The starting design is a 70-residue minibinder against an AMP-dependent synthetase and ligase from Alphaproteobacteria.

Starting design: MLKRILIRIELPLNPITEDEFEEVIEQDEREAKSYPDDIVSINIYIYRSRPDSGSSSGSGTIKLVPKIFN

Target: MIQIELYTNNQDEYAELFESVFNFKPIEEKPGWRQLRHPTYFDIMLFSPPPDKSGQSEFLLPKPGEGGKGIEVVICVKELANLRDAVIDRGFECSEIRHPPWGGVEFLFKLEEGYLFRVKQPPTFAE

Predicted structure:
């Protein structure tokens, strides 16, 4: 099982996005914690770190835009149509749909903390 | 020249055939060639394989495949 944990306080909004748009299933829910599973491939955990009162916490909530630098999560789909609108309807900003010269069609969305997601339909995945 | 690292973790939302997986890699290789020369892309592919015959397997293998593009 591959697992990615994101530090955030926006568990409800992010869980709704991944469940409703990207077919993740909820596995566990408690205050400050959500565990989501895409069937057999991938977990996303959403974790609220406690406030760092000592200055020595290993787990720091990033300020808006400061998280996730240099890393992308790429979600490959067989059909991209309507996914951008669905992400927008959940309150997330998306890039324009692009048709890169290397093929396929794609868009980006970014969570408040800066975590970057690329949704792409490779050219062999017909829409 | 100092190199910048881009890490991509790729998740197909559906089981894919090996031919489909190879095409994703080829597309990503073409994309990486469009990057500035100081970028090294490390792509980690996480997927559940499906035989090319179209058979699905309830015990399908999850594959983790790293690729490095310069």
């Amino acid at each position: 099982m591959i697992q990615i944990e994101l530090y955030t306080n926006n568990q409800d909004e992010y869980a709704e996005l991944f469940e409703s748009v990207f077919n993740f299933k909820p596995i566990e829910e408690k205050p400050g914690w959500r565990q989501l599973r895409h069937p057999t491939y991938f977990d996303i955990m959403l974790f609220s770190p406690p406030p760092d009162k000592s200055g020595q916490s290993e787990f720091l909530l990033p300020k808006p835009g400061e998280g996730g630098k240099g890393i992308e999560v790429v979600i490959c789909v067989k059909e991209l149509a309507n996914l951008r609108d669905a992400v927008i309807d959940r309150g997330f900003e998306c890039s324009e749909i692009r048709h890169p010269p290397w093929g396929g069609v794609e868009f980006l969305f970014k969570l408040e903390e800066g975590y970057l997601f690329r949704v792409k339909q490779p050219p062999t995945f017909a829409e | 020249m100092l190199k910048r690292i881009l890490i991509r973790i790729e998740l197909p939302l559906n089981p894919i055939t090996e031919d489909e997986f190879e095409e994703v890699i080829e597309q990503d290789e073409r994309e990486a060639k469009s990057y500035p020369d100081d970028i090294v892309s490390i792509n980690i592919y996480i997927y559940r394989s499906r035989p090319d015959s179209g058979s699905s397997s309830g015990s399908g293998t999850i594959k983790l495949v790293p690729k490095i593009f310069n």

The binder's first strand pairs with a target strand, with I7, I9 and L11 forming backbone hydrogen bonds to target G70, E72, V74 and C76. Its helix lies against target W102 and the loop from P123 to F125, while its other strands cover target I2 and T40 to F42. Every structure and binding outcome here is computed, not measured. Each step alters the template, meaning the best design so far.

Q: On the binder's helix, E20 rests against target F125, and Q27 against target P123. Does E20S+Q27E damage binding?

A: It does; predicted binding suffers, and the template stands. The variant has no reliable placement on the target. Serine may be too short to reach target F125, though neither substitution is tested alone.

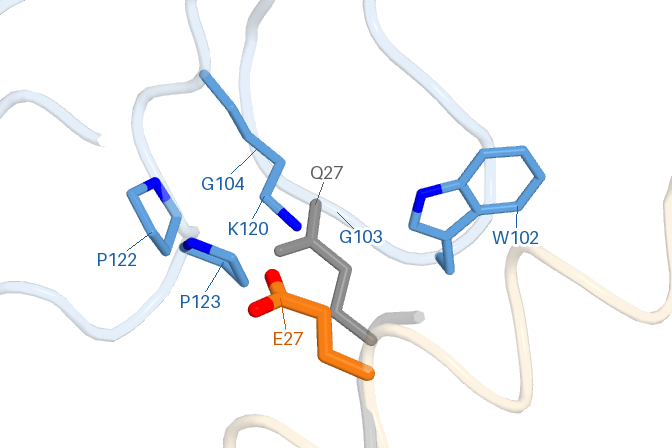
Q27E near target W102, K120 and P123, with the old side chain gray, the new one orange and target residues blue. Throughout, dashed lines are the polar contacts of just the one model drawn; some don't hold up in repeat predictions, and the text doesn't count them.

Q: Binder D19, also helical, makes no lasting target contact. Should D19E be considered a downgrade?

A: No, it is a predicted upgrade and becomes the template. E19 makes no lasting contact either. Binder P12 now meets target C76, but the contacts offer no clear explanation.

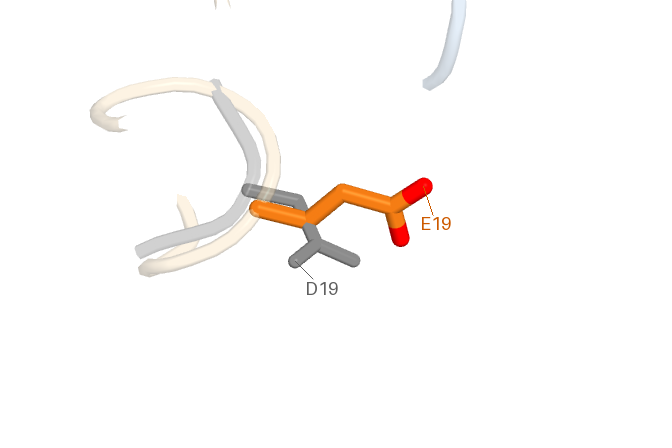
D19E, with no target residue close enough to draw.

Q: In the first strand, L6 touches target E72, while E10 touches target V74 and forms a salt bridge with target K120. Is binding impaired by L6I+E10K?

A: Yes, severely in the prediction, so the pair is dropped. I6 only grazes target G70, and binder I9 loses target I4. K10 still touches V74 but puts a positive charge near K120. Poorer packing, repulsion or both could be responsible.

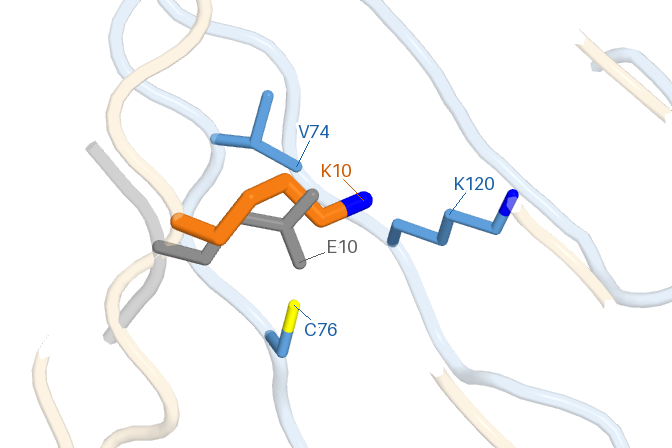
E10K beside target V74, C76 and K120.

Q: Binder E10 still bridges to target K120, while Q27 touches target P123 and hydrogen-bonds to the target backbone at W102. After E10K+Q27M, does the binder bind more or less avidly?

A: More avidly, the model suggests, and both join the template. K10 touches target V74 with no close approach of like charges. M27 lies against target W102, G103, K120 and P122, and binder R30 also engages W102. This broader packing may outweigh the lost salt bridge. Lysine is evidently tolerable here, which casts suspicion on L6I in the previous step.

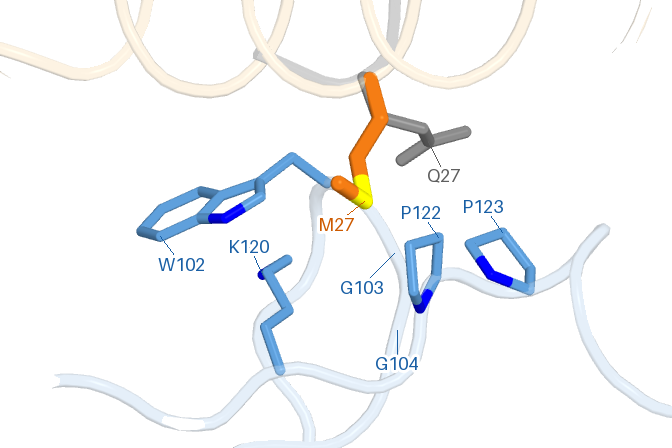
Q27M among target W102, G103, K120 and P122.

Q: Strand residue R8 touches target V74 and forms a salt bridge with target E72, P12 touches target C76, and M27 covers the patch around target W102. R8F+P12F+M27N: keep or toss?

A: Keep; predicted binding improves, and all three carry forward. F8 lies over target E72 and V74, F12 spans target C76 and F125, and N27 hydrogen-bonds to the target's W102 backbone. Binder N14 gains target K78 and E31 bridges to target K120, while R30 loosens from W102. The aromatic rings plausibly cover the target strand better, but no single substitution can take the credit.

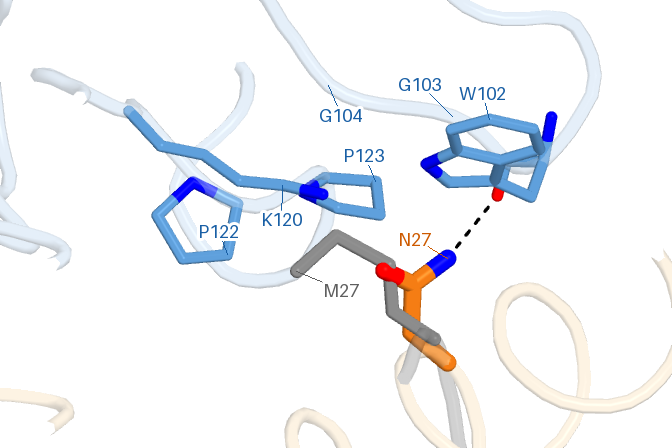
M27N near target W102, K120 and P123.

Q: Helix residue R30 now only brushes target W102. Can you tell me whether R30I improves or worsens binding?

A: It greatly worsens predicted binding and is discarded. No dependable binding arrangement emerges, and so faint an original contact does not explain why.

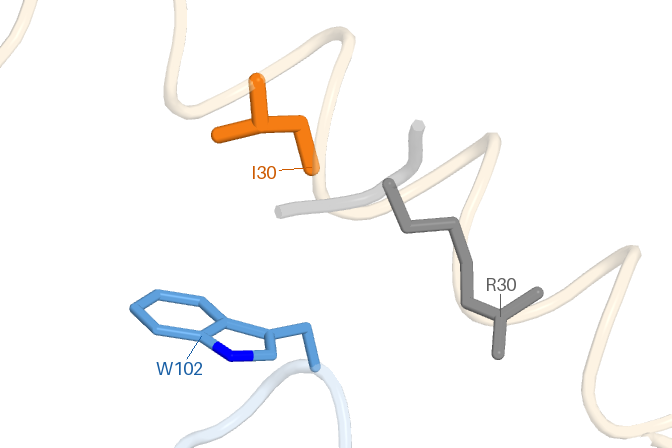
R30I beside target W102, overlaid on the template's pose.

Q: Helix residue E23 leans on target T124. Does E23H damage binding?

A: It doesn't; modelled binding is stable, and the template keeps E23. Histidine touches T124 too, suggesting that this contact needs no negative charge.

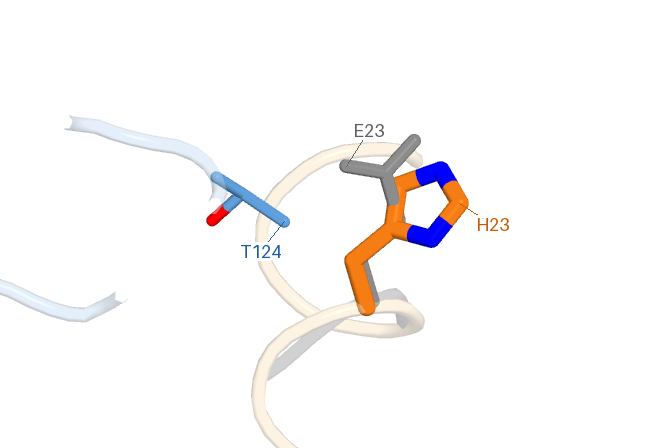
E23H beside target T124.

Q: In the loop after the first strand, N14 touches target K78 and hydrogen-bonds to its backbone, while the backbone of P15 also bonds to K78. Is N14Y+P15W a downgrade?

A: Yes, a large predicted downgrade, and it is set aside. The variant cannot be placed with confidence. Losing asparagine's amide and proline's rigidity for two bulky rings may disrupt the loop's fit.

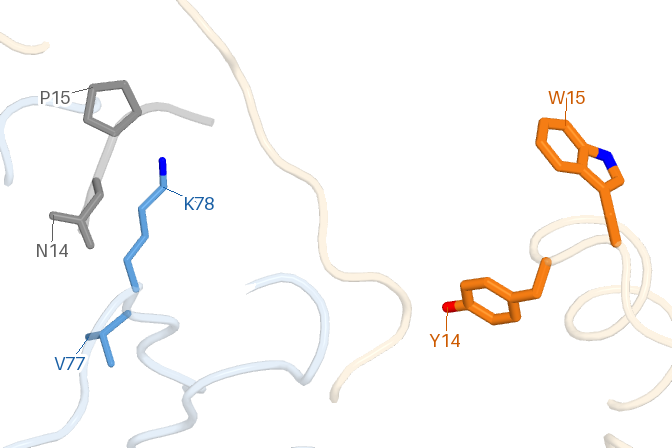
N14Y+P15W near target V77 and K78, overlaid on the template's pose.

Q: Binder E23 still rests on target T124. Is binding impaired by E23N?

A: No, it is predicted to be preserved, and the template is unchanged. N23 has no persistent target contact, so touching T124 from here appears dispensable.

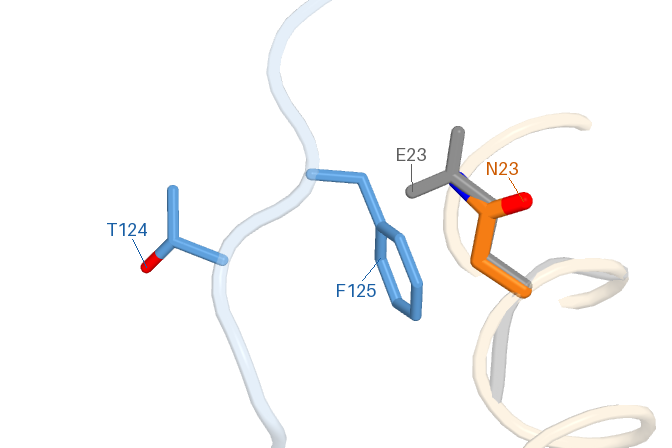
E23N near target T124 and F125.

Q: In the second strand, I46 sits against target I2, T40 and F42. After I46V, does the binder bind more or less avidly?

A: Apparently neither; computed binding looks unchanged, and I46 stays. Valine retains I2 and F42, while binder L11 picks up T40. A slightly smaller hydrophobic side chain seems sufficient.

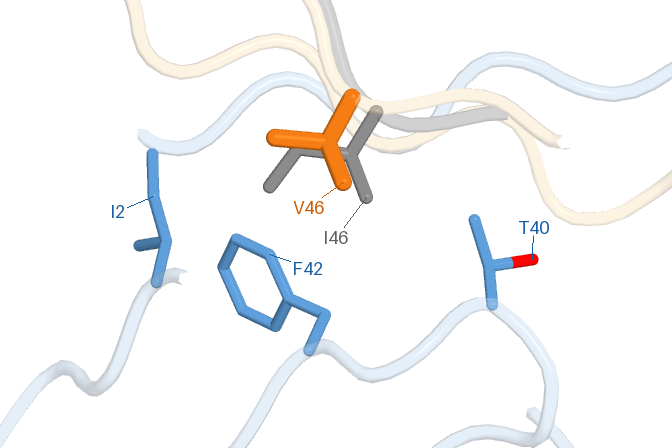
I46V against target I2, T40 and F42.

Q: Loop residue I16 touches target F125 and E23 touches target T124. Further along the helix, E31 hydrogen-bonds to target W102 and pairs with target K120. I16V+E23P+E31L: keep or toss?

A: Toss; predicted binding worsens sharply, leaving no convincing complex. Leucine cannot make glutamate's polar bonds, proline can break a helix, and valine shortens the reach toward F125. Any of these could contribute.

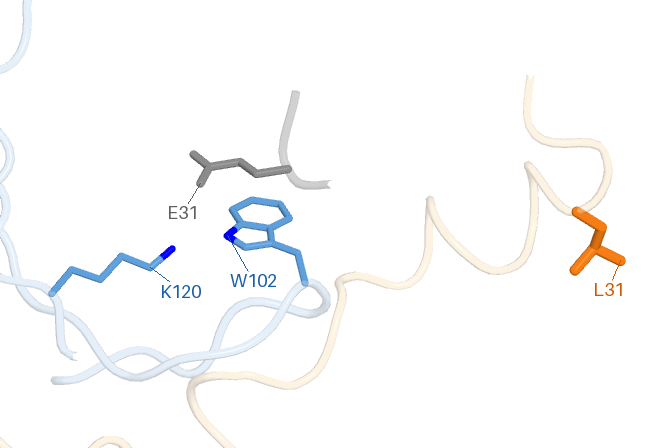
E31L near target W102 and K120, overlaid on the template's pose.

Q: Binder E23 contacts target T124, and second-strand R48 skims target P39 and T40. Does E23Y+R48K improve or worsen binding?

A: It worsens predicted binding greatly, and neither substitution is kept. The binder's placement becomes uncertain. Tyrosine's bulk or the loss of arginine may matter, but these modest contacts do not account for the result.

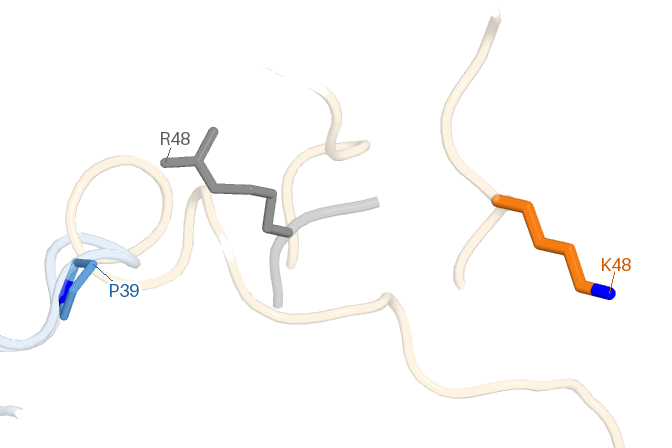
R48K near target P39, overlaid on the template's pose.

Q: Besides pairing with the target strand, binder I7 touches target I71, and L11 touches target F24, H38 and F42. Does I7L+L11I damage binding?

A: It doesn't; expected binding holds steady, and the template stands. Those contacts all survive, and I11 adds target I75, while binder F12 loses target F125. Exchanging these similar side chains probably leaves the fit largely intact.

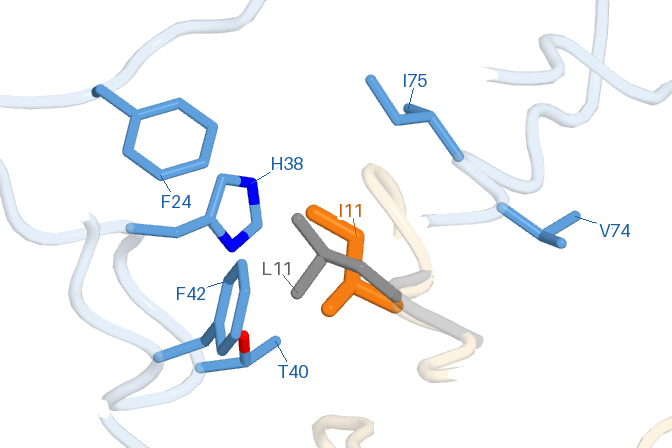
L11I among target F24, H38, F42 and I75.

Q: Loop residue L13 nestles among target F22, H38, I75 and V77, N14 holds target K78, and E23 meets target T124. Should L13Q+N14R+E23D count as a downgrade?

A: Yes, a steep one by prediction, so it is left behind. The model finds no trustworthy fit. Polar glutamine in a largely hydrophobic pocket and arginine beside positive K78 are both plausible causes, though neither is isolated.

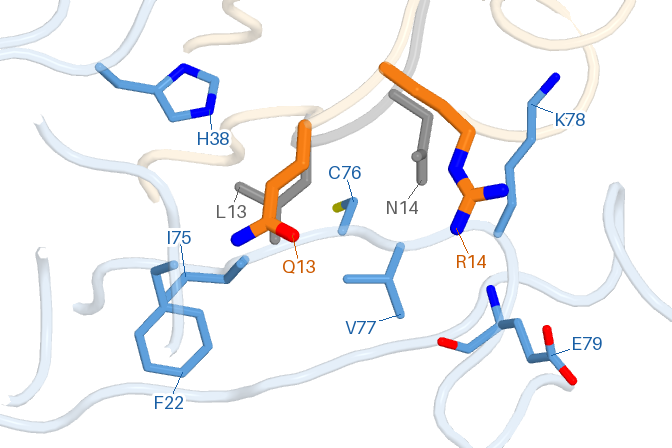
L13Q+N14R near target F22, H38, V77 and K78, overlaid on the template's pose.

Q: Helix residue E20 now forms a salt bridge with target K78 and lies against target T124 and F125. Is binding impaired by E20L?

A: Yes, predicted binding is badly impaired, and E20 stays. No well-defined complex emerges. Leucine cannot pair with lysine, and the earlier setback involving serine also fits a preference for glutamate's reach and charge.

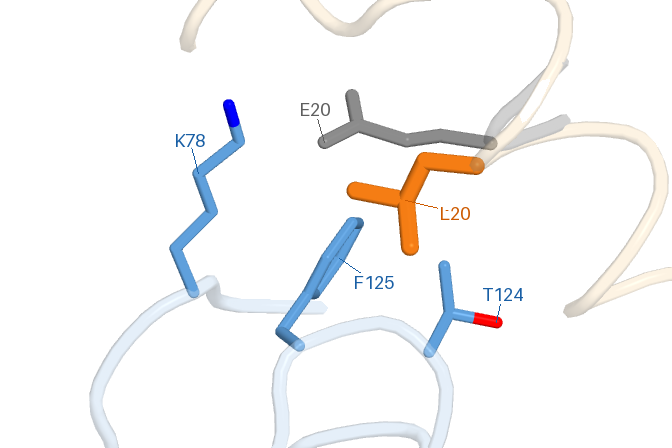
E20L near target K78, T124 and F125, overlaid on the template's pose.

Q: Binder N27 touches target P123 and hydrogen-bonds to the target's W102 backbone. After N27E, is binding more or less avid?

A: Apparently neither; modelled binding is about the same, and N27 stays. E27 trades that hydrogen bond for a salt bridge with target K120, and binder R30 takes over bonding to W102. These changes may balance out. Tolerance of glutamate here points to E20S as the likelier problem in the first step.

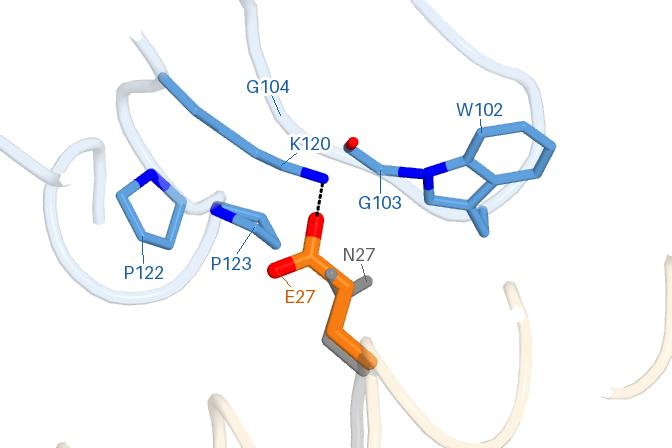
N27E among target W102, G103, K120 and P123.

The best design carries R8F+E10K+P12F+D19E+Q27N. It has a confidently modelled interface and is predicted to bind far better than the start.

Final design: MLKRILIFIKLFLNPITEEEFEEVIENDEREAKSYPDDIVSINIYIYRSRPDSGSSSGSGTIKLVPKIFN

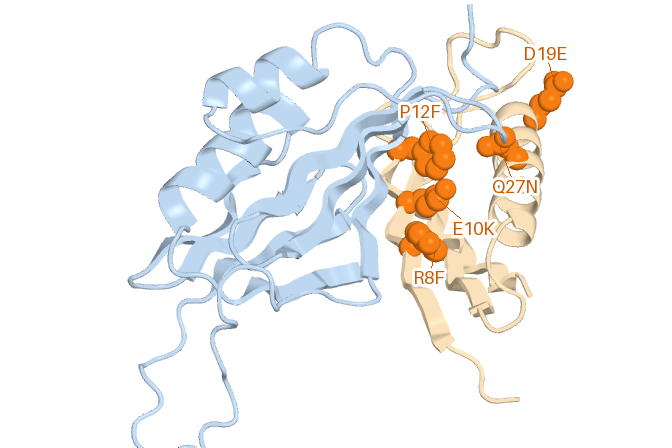
The final complex, with the target pale blue, the binder pale orange and side chains changed from the start as orange spheres.

For this target, the predictions favor a binder strand paired along target G70 to C76, with aliphatic side chains at binder positions 7, 9, 11 and 13, backed by isoleucine or valine at 46. Phenylalanines at 8 and 12 and lysine at 10 fit well, although each arrives alongside other substitutions. Around target K78, the favored binder residues are N14, P15 and especially E20, while E31 supplies polar bonds to target W102 and K120. Glutamate is also preferred to aspartate at 19, for no visible reason.

Binder position 27 accepts methionine, asparagine or glutamate, and 23 accepts glutamate, histidine or asparagine. The predictions argue directly against E20L and R30I. Less certainly, because the evidence comes from combined substitutions, they discourage isoleucine at 6, a polar residue at 13, bulky residues at 14 and 15, proline in the helix, leucine at 31 and the pair E23Y+R48K.